How does an antibody grip a surface crowded with negative charge? This site on PurS, a subunit of phosphoribosylformylglycinamidine synthase from a Bacillota bacterium, mixes helical glutamates and leucines with neighboring strands and loops. Burying the nonpolar parts risks stripping water from the charges beside them.

Target: MKFQGKIKIKLRPSILDPHAHATMKVLQTQGYSNVESLLIGKFMEVVVEAPSLEEAENLIHLLCQEVLTNPIMEDYELEVREV

Starting antibody Fv: VH: EVQLVESGGGLIQPGGSLRLSCAASGLTLGLNRISWVRQAPGKGLEWVSVIKLSGSTIYADSVKGRFTISRDNSKNTLYLQMNSLRAEDTAVYYCARLDLSRASWGQGTLVTVSS VL: DIQMTQSPSSLSASVGDRVTITCQASQDISKYLNWYQQKPGKAPKLLIYDATKLQTGVPSRFSGSGSGTDFTFTISSLQPEDIATYYCQQLLLYPYTFGQGTRLEIK

Folding the sequences together gives this model.
């Protein structure tokens, strides 16, 4: 069976994001002073073959921990559905 | 239902070797990470080793160079080869899936290293 | 290695009491922390995962809170069957270290 994982990846709150910081400065110099915060993250979709939803979720969690994210710097949220 | 069953424990003299087995059912070793964890009598839990999905292996410093983790996916079985055993290796050895939401533990096998 | 410091090391309380156990990590481990219950002669049993999430089939009197470095495990109303040793474990980085355990007894 095939399953799709939708993965939202963002820096942990204690980590400064230079891209978000620079983008905020551009917004402020262009007059958008009412923008109070900006968070920039990654979105990934992965398709895996597994015998069940539970096994697919477990596999995609392992892929996130081992390969798809940097666990020191990043948190992720995962949603899995059959496709 | 997931079941993990350890075997191969026993009494051994210091410097000896033992091989532990962990037979898995209800899960596929190629899709899961299973760790070895040990507990000395009356003491706390100590993580020992894991084999990653990629096949790479990681060990606690206390066992590096002496213990080797391996798996046989065709038998759905995890192994721990323990060489150069010391008295401080005396413990109940568990195999465990430490997945955040799906943790499963075997019942353990006792290894006693004594003269 | 990430050190996990658990407090207290032992604890006595009465049935119905609120029990609190803390766990401190030597570095930021985000939410990657489990709480286990272990009864004598048995393997550990997962109670709380991701610091705050209750495992299926675990009574609601058990709870966890915290993130980063400071974590709390709570039993809201202690029951006789809760006599056990409790462990925290970080799951951010190998080795997946445990706290030293908290032995809980009932007066």
């Amino acid at each position: 069976m095939k399953f799709q994982g939708k993965i939202k990846i963002k820096l942990r709150p204690s980590i400064l994001d230079p891209h978000a910081h620079a983008t905020m400065k551009v917004l402020q110099t262009q007059g958008y002073s009412n923008v109070e915060s900006l968070l920039i993250g990654k979105f990934m979709e992965v398709v895996v073959e597994a015998p069940s939803l539970e096994e697919a979720e477990n596999l995609i969690h392992l892929l996130c921990q081992e390969v798809l994210t940097n666990p020191i710097m990043e948190d992720y949220e995962l949603e899995v559905r059959e496709v | 239902e997931v079941q993990l069953v350890e075997s191969g424990g026993g009494l051994i003299q210091p410097g000896g070797s033992l091989r532990l087995s962990c037979a898995a059912s209800g899960l596929t070793l190629g899709l899961n990470r299973i760790s070895w964890v040990r507990q000395a009598p009356g003491k706390g839990l100590e993580w020992v080793s894991v084999i990653k999905l990629s096949g790479s292996t990681i060990y606690a410093d206390s066992v590096k160079g002496r213990f080797t983790i391996s798996r046989d996916n065709s038998k759905n079985t995890l192994y721990l080869q323990m060489n150069s055993l010391r008295a401080e290796d005396t413990a109940v050895y568990y195999c465990a899936r430490l997945d955040l939401s799906r943790a499963s533990w075997g019942q353990g096998t006792l290894v006693t290293v004594s003269s | 290695d990430i050190q996990m410091t658990q407090s207290p090391s032992s604890l006595s309380a009465s049935v119905g009491d609120r029990v609190t156990i803390t766990c401190q990590a030597s570095q930021d481990i985000s939410k990657y922390l489990n709480w286990y219950q272990q009864k004598p002669g048995k393997a550990p049993k997962l109670l709380i995962y991701d610091a705050t999430k209750l495992q299926t089939g675990v009574p609601s009197r058990f709870s966890g809170s915290g993130s980063g470095t400071d974590f709390t495990f709570t039993i809201s109303s202690l029951q006789p069957e809760d006599i056990a040793t409790y462990y925290c474990q970080q799951l951010l980085l190998y080795p997946y270290t445990f706290g030293q355990g908290t032995r809980l007894e009932i007066k």

Every structure and binding outcome here is computed, not measured. Numbering runs sequentially along each chain; antibody residues carry VH or VL, and unprefixed residues belong to the target.

Problem. What does VL Y32→W + VL Y94→F do to the starting antibody?

Solution. It is expected to enhance affinity and becomes the working design. VL Y32 only grazes E74, D75 and Y76, whereas tryptophan hydrogen-bonds to D75 and packs against Y76. Neither residue at VL 94 makes steady contact, so the larger indole ring is the likelier contributor.

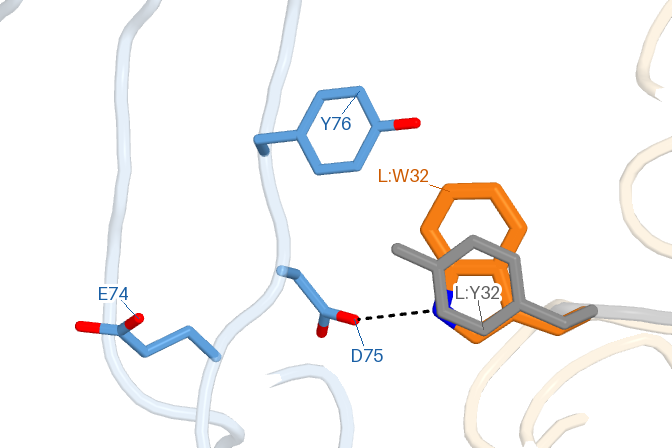
VL Y32→W near E74, D75 and Y76, with the old side chain gray, the new orange and target residues blue. Each close-up shows one of several predicted models, with close polar atoms joined by dashes; the discussion ignores those that don't recur across predictions.

Problem. How does VL I29→F + VL S30→H compare with that working design?

Solution. Predicted binding is about the same, so neither substitution is kept. Histidine retains serine's hydrogen bond to D75 and adds one to R12, while phenylalanine finds no steady partner. VL D28 loses its backbone hydrogen bond to R12 and VL W32 leaves Y76, perhaps cancelling the gains.

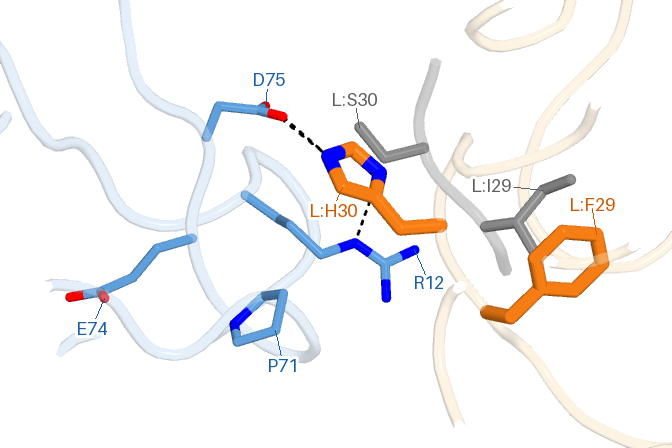
VL I29→F + VL S30→H with R12, P71, E74 and D75.

Problem. What about VH K52→Y + VL D28→S?

Solution. The calculation strongly disfavors it. Lysine lay against E66, and aspartate formed a salt bridge with R12. Removing two complementary charges may be responsible, but the mutant cannot be placed reliably.

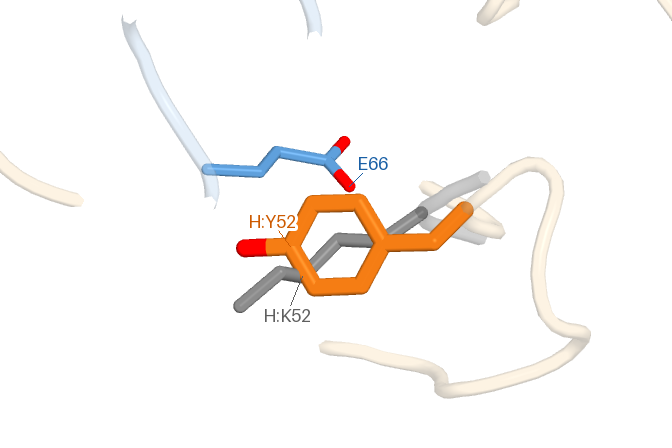
VH K52→Y beside E66, overlaid on the earlier pose.

Problem. What follows from VH L53→V + VH S101→P + VL S30→H?

Solution. This trio is predicted to boost binding greatly and enters the working design. Proline packs against H61, where serine had no steady contact. Histidine hydrogen-bonds to both R12 and D75 and rests against I72, while VL K31 gains a salt bridge to D75. Valine gives up leucine's packing on L62 and E66. The gains apparently outweigh the losses, though no substitution can claim sole credit.

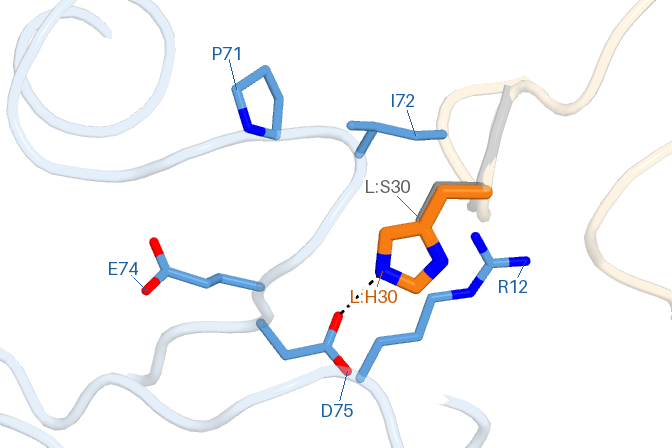
VL S30→H with R12, I72 and D75, the old binder overlaid on the new pose.

Problem. How does VH T28→P + VL L92→S fare?

Solution. It is expected to reduce affinity sharply. Proline touches P51 and E55 but lacks the hydroxyl and backbone NH that can bond threonine to E55. Serine surrenders leucine's nonpolar contact with P71. Either loss could matter.

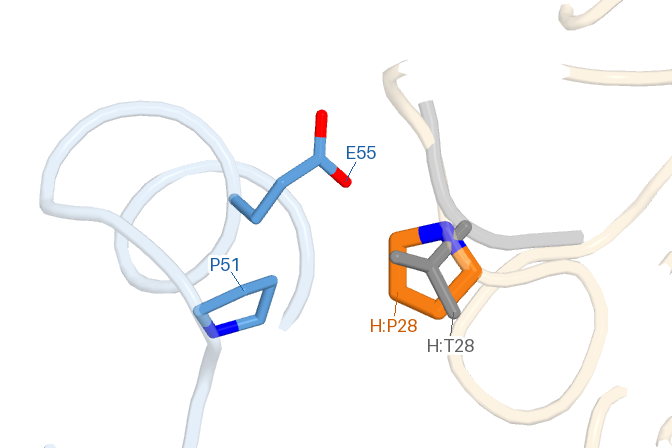
VH T28→P with P51 and E55.

Problem. What happens with VH P101→R + VL D28→E?

Solution. The pair is heavily disfavored by the calculation. Arginine still meets H61, but glutamate only brushes R12, where aspartate made a salt bridge. VH T28 also loses its bonds to E55. Keeping a charge need not preserve its geometry.

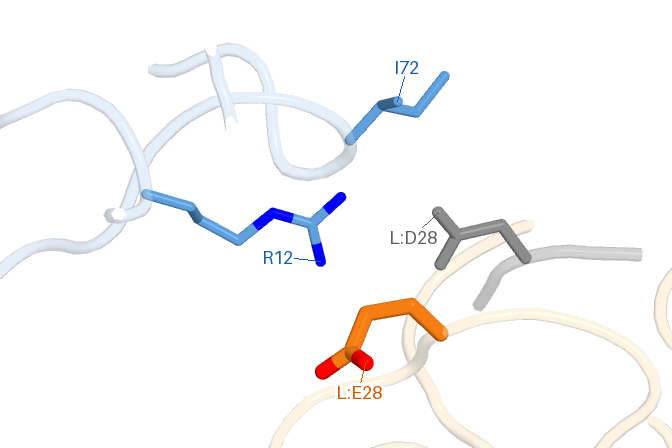
VL D28→E with R12 and I72.

Problem. And VH R33→A + VL H30→S?

Solution. This mutant is predicted to diminish binding greatly. Arginine lay along L62 and paired with E66, while histidine linked R12 and D75. Shorter side chains plausibly weaken both patches, although there is no trustworthy pose to inspect.

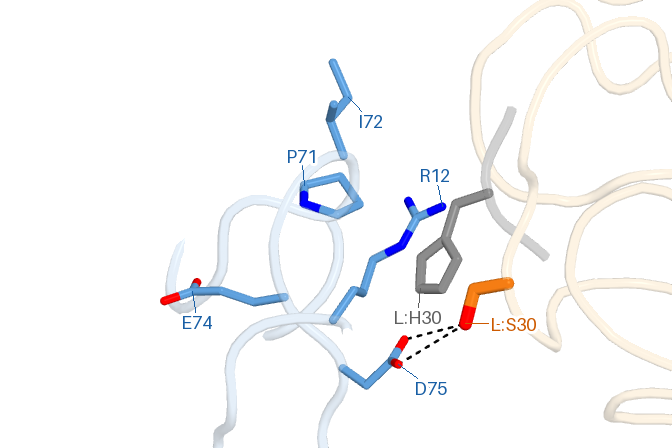
VL H30→S with R12, I72 and D75.

Problem. What is the effect of VH R33→T + VH R102→K?

Solution. It is expected to reduce affinity. Threonine keeps the L62 contact but loses the E66 salt bridge. Lysine scarcely reaches E54, whereas VH R102 paired with both E54 and E57. Arginine's broad guanidinium group may span these carboxylates better.

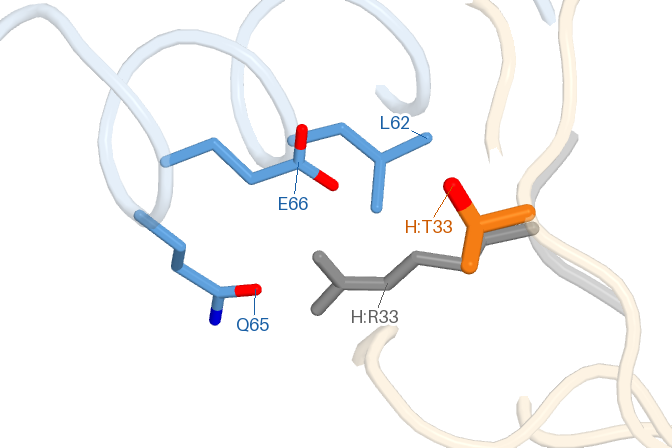
VH R33→T with L62, Q65 and E66.

Problem. Where does VL H30→S + VL L92→S leave us?

Solution. The calculation disfavors it by a wide margin. VL S30 keeps the hydrogen bond to D75 but loses the one to R12, along with I72 packing. VL S92 trades P71 packing for a hydrogen bond to R12. New polar contacts seem a poor exchange for covering this nonpolar loop.

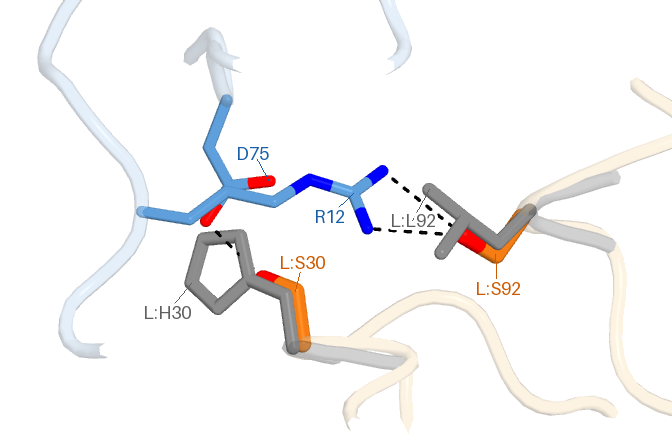
VL H30→S + VL L92→S with R12 and D75, the old binder overlaid on the new pose.

Problem. What if the same positions take VL H30→E + VL L92→F?

Solution. These substitutions are predicted to diminish binding severely. Glutamate would put negative charge where histidine bonded to D75, and phenylalanine might crowd leucine's place against P71. Without a dependable pose, both ideas remain conjecture.

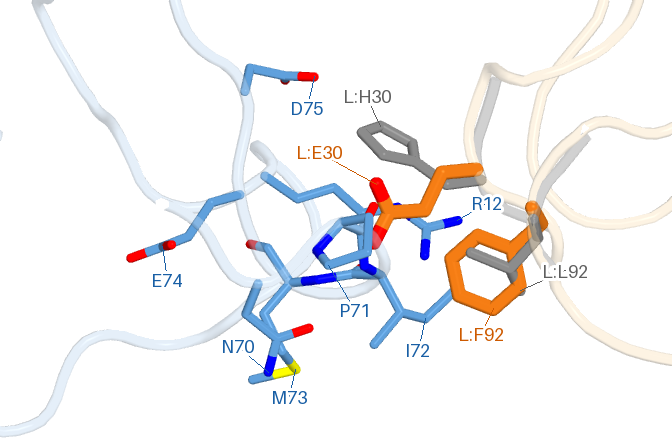
VL H30→E + VL L92→F near R12, P71, I72 and D75, overlaid on the earlier pose.

Problem. What comes of VH P101→L + VL D28→E + VL H30→A?

Solution. The combination is expected to reduce affinity substantially. Leucine maintains contact with H61, and this time glutamate keeps the R12 salt bridge. Alanine, however, cannot make histidine's hydrogen bonds, and VL K31 loses D75, suggesting a weakened polar network.

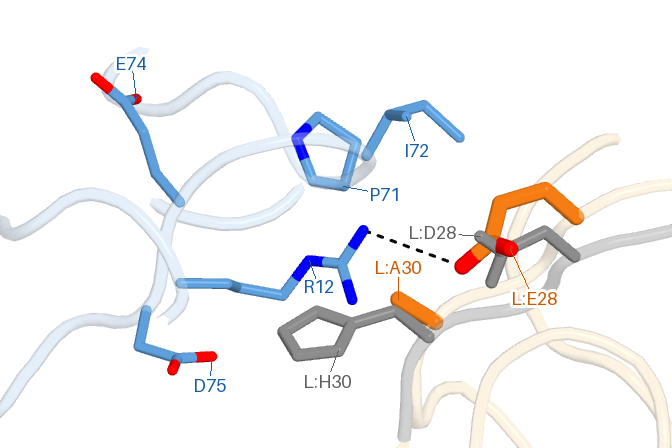
VL D28→E + VL H30→A with R12, I72 and D75.

Problem. How about VH D99→Y + VL H30→S?

Solution. It is strongly disfavored by the calculation. Tyrosine keeps aspartate's contact with L62 and adds N58, but VH R33 no longer packs against E66. Serine again forfeits I72 and the hydrogen bond to R12, which may contribute.

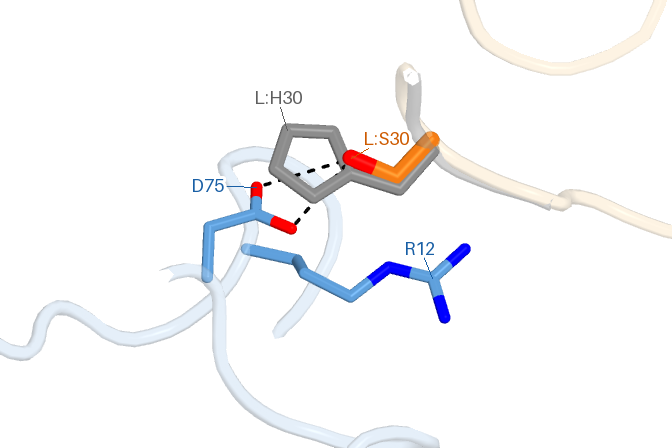
VL H30→S with R12 and D75, the old binder overlaid on the new pose.

Problem. What should we expect from VH P101→H + VL L92→M?

Solution. The mutant is predicted to diminish binding. Histidine, like proline, lies against H61, while methionine meets I72 instead of leucine's partner P71. Every replacement for VH P101 reaches H61, so any advantage of proline may lie in shaping the loop.

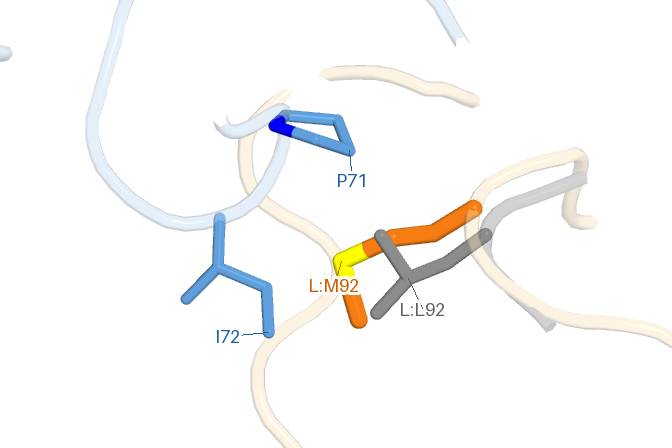
VL L92→M with P71 and I72.

Problem. How does VL D28→W + VL I29→M compare?

Solution. It is expected to reduce affinity greatly. Tryptophan leans on R12 but cannot replace aspartate's salt bridge, and VL H30 also loses its hydrogen bond there. Methionine drops isoleucine's faint contact with I72. R12 appears to need polar partners.

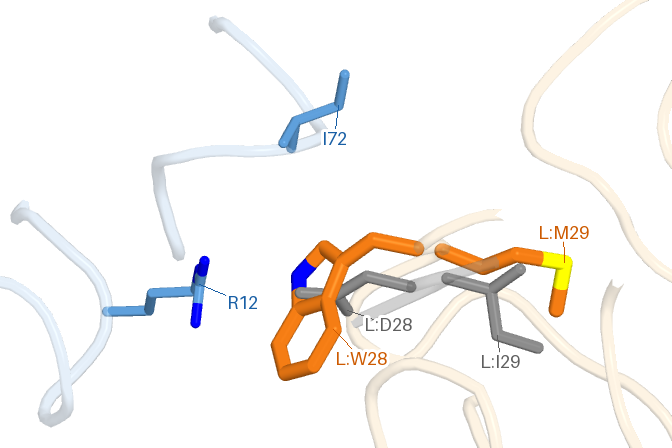
VL D28→W + VL I29→M with R12 and I72.

Problem. What happens with VH L100→T + VL Y96→F?

Solution. The calculation favors this pair, and both join the working design. Leucine packed against N58 and L62, whereas threonine merely skims H61; VL 96 has no steady contact before or after. These local changes do not explain the result. The benefit may be indirect, since VH R102 gains a hydrogen bond to N58 and VL W32 settles against Q65.

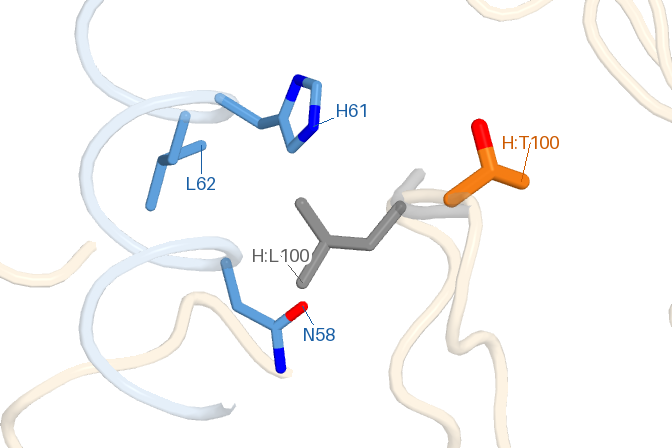
VH L100→T with N58, H61 and L62.

Problem. What does VH R102→F + VL H30→S do?

Solution. It is predicted to diminish binding sharply. Phenylalanine lies against E54 and E57 without arginine's salt bridges, probably leaving their charges poorly compensated. Serine once more loses I72 and the hydrogen bond to R12, so the cost may be shared.

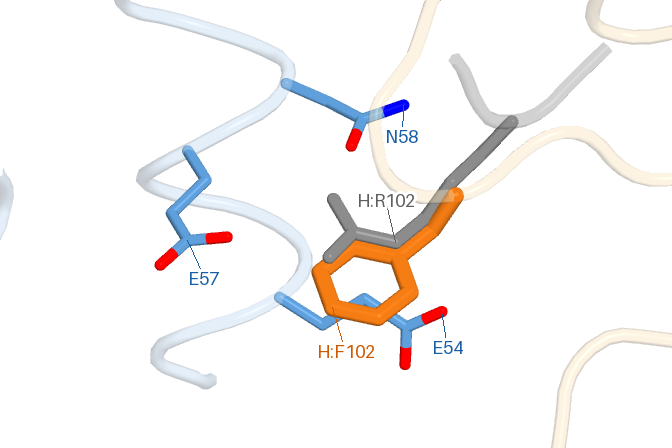
VH R102→F with E54, E57 and N58.

The best design carries VH L53→V + VH L100→T + VH S101→P + VL S30→H + VL Y32→W + VL Y94→F + VL Y96→F. Its interface is confidently modelled, and the calculation favors it far above the start.

Final sequence: VH: EVQLVESGGGLIQPGGSLRLSCAASGLTLGLNRISWVRQAPGKGLEWVSVIKVSGSTIYADSVKGRFTISRDNSKNTLYLQMNSLRAEDTAVYYCARLDTPRASWGQGTLVTVSS VL: DIQMTQSPSSLSASVGDRVTITCQASQDIHKWLNWYQQKPGKAPKLLIYDATKLQTGVPSRFSGSGSGTDFTFTISSLQPEDIATYYCQQLLLFPFTFGQGTRLEIK

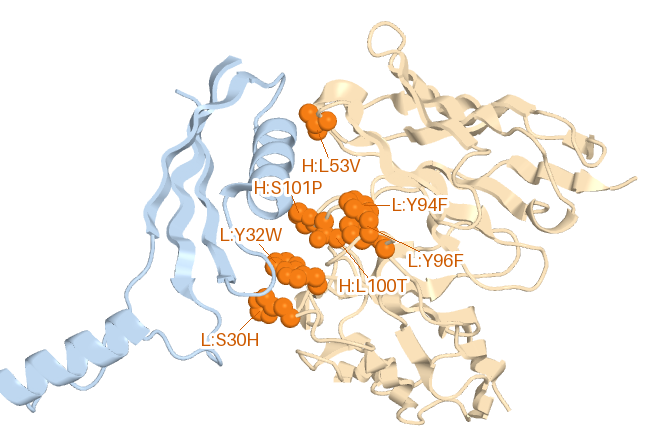
The whole final complex, target pale blue and binder pale orange, with side chains that differ from the start as orange spheres.

What, then, does this target want? Since substitutions always came in groups, individual preferences are inferences. Along the acidic helix, the predictions favor arginines at VH 33 and VH 102, facing E66 and the E54/E57 pair respectively. They also favor hydrogen-bonding threonine at VH 28 for E55, and proline at VH 101 against H61, with VH L31 covering nearby A50.

On the light-chain side, they favor a short carboxylate at VL 28 for R12, histidine at VL 30 linking R12 and D75, and lysine at VL 31 for D75. Tryptophan at VL 32 covers Q65 and P71, and leucine at VL 92 covers P71 and I72.

They argue against removing those paired charges, even by swapping in an aromatic ring, against small or acidic replacements for VL H30, and against trading the packing of VL L92 for a polar contact.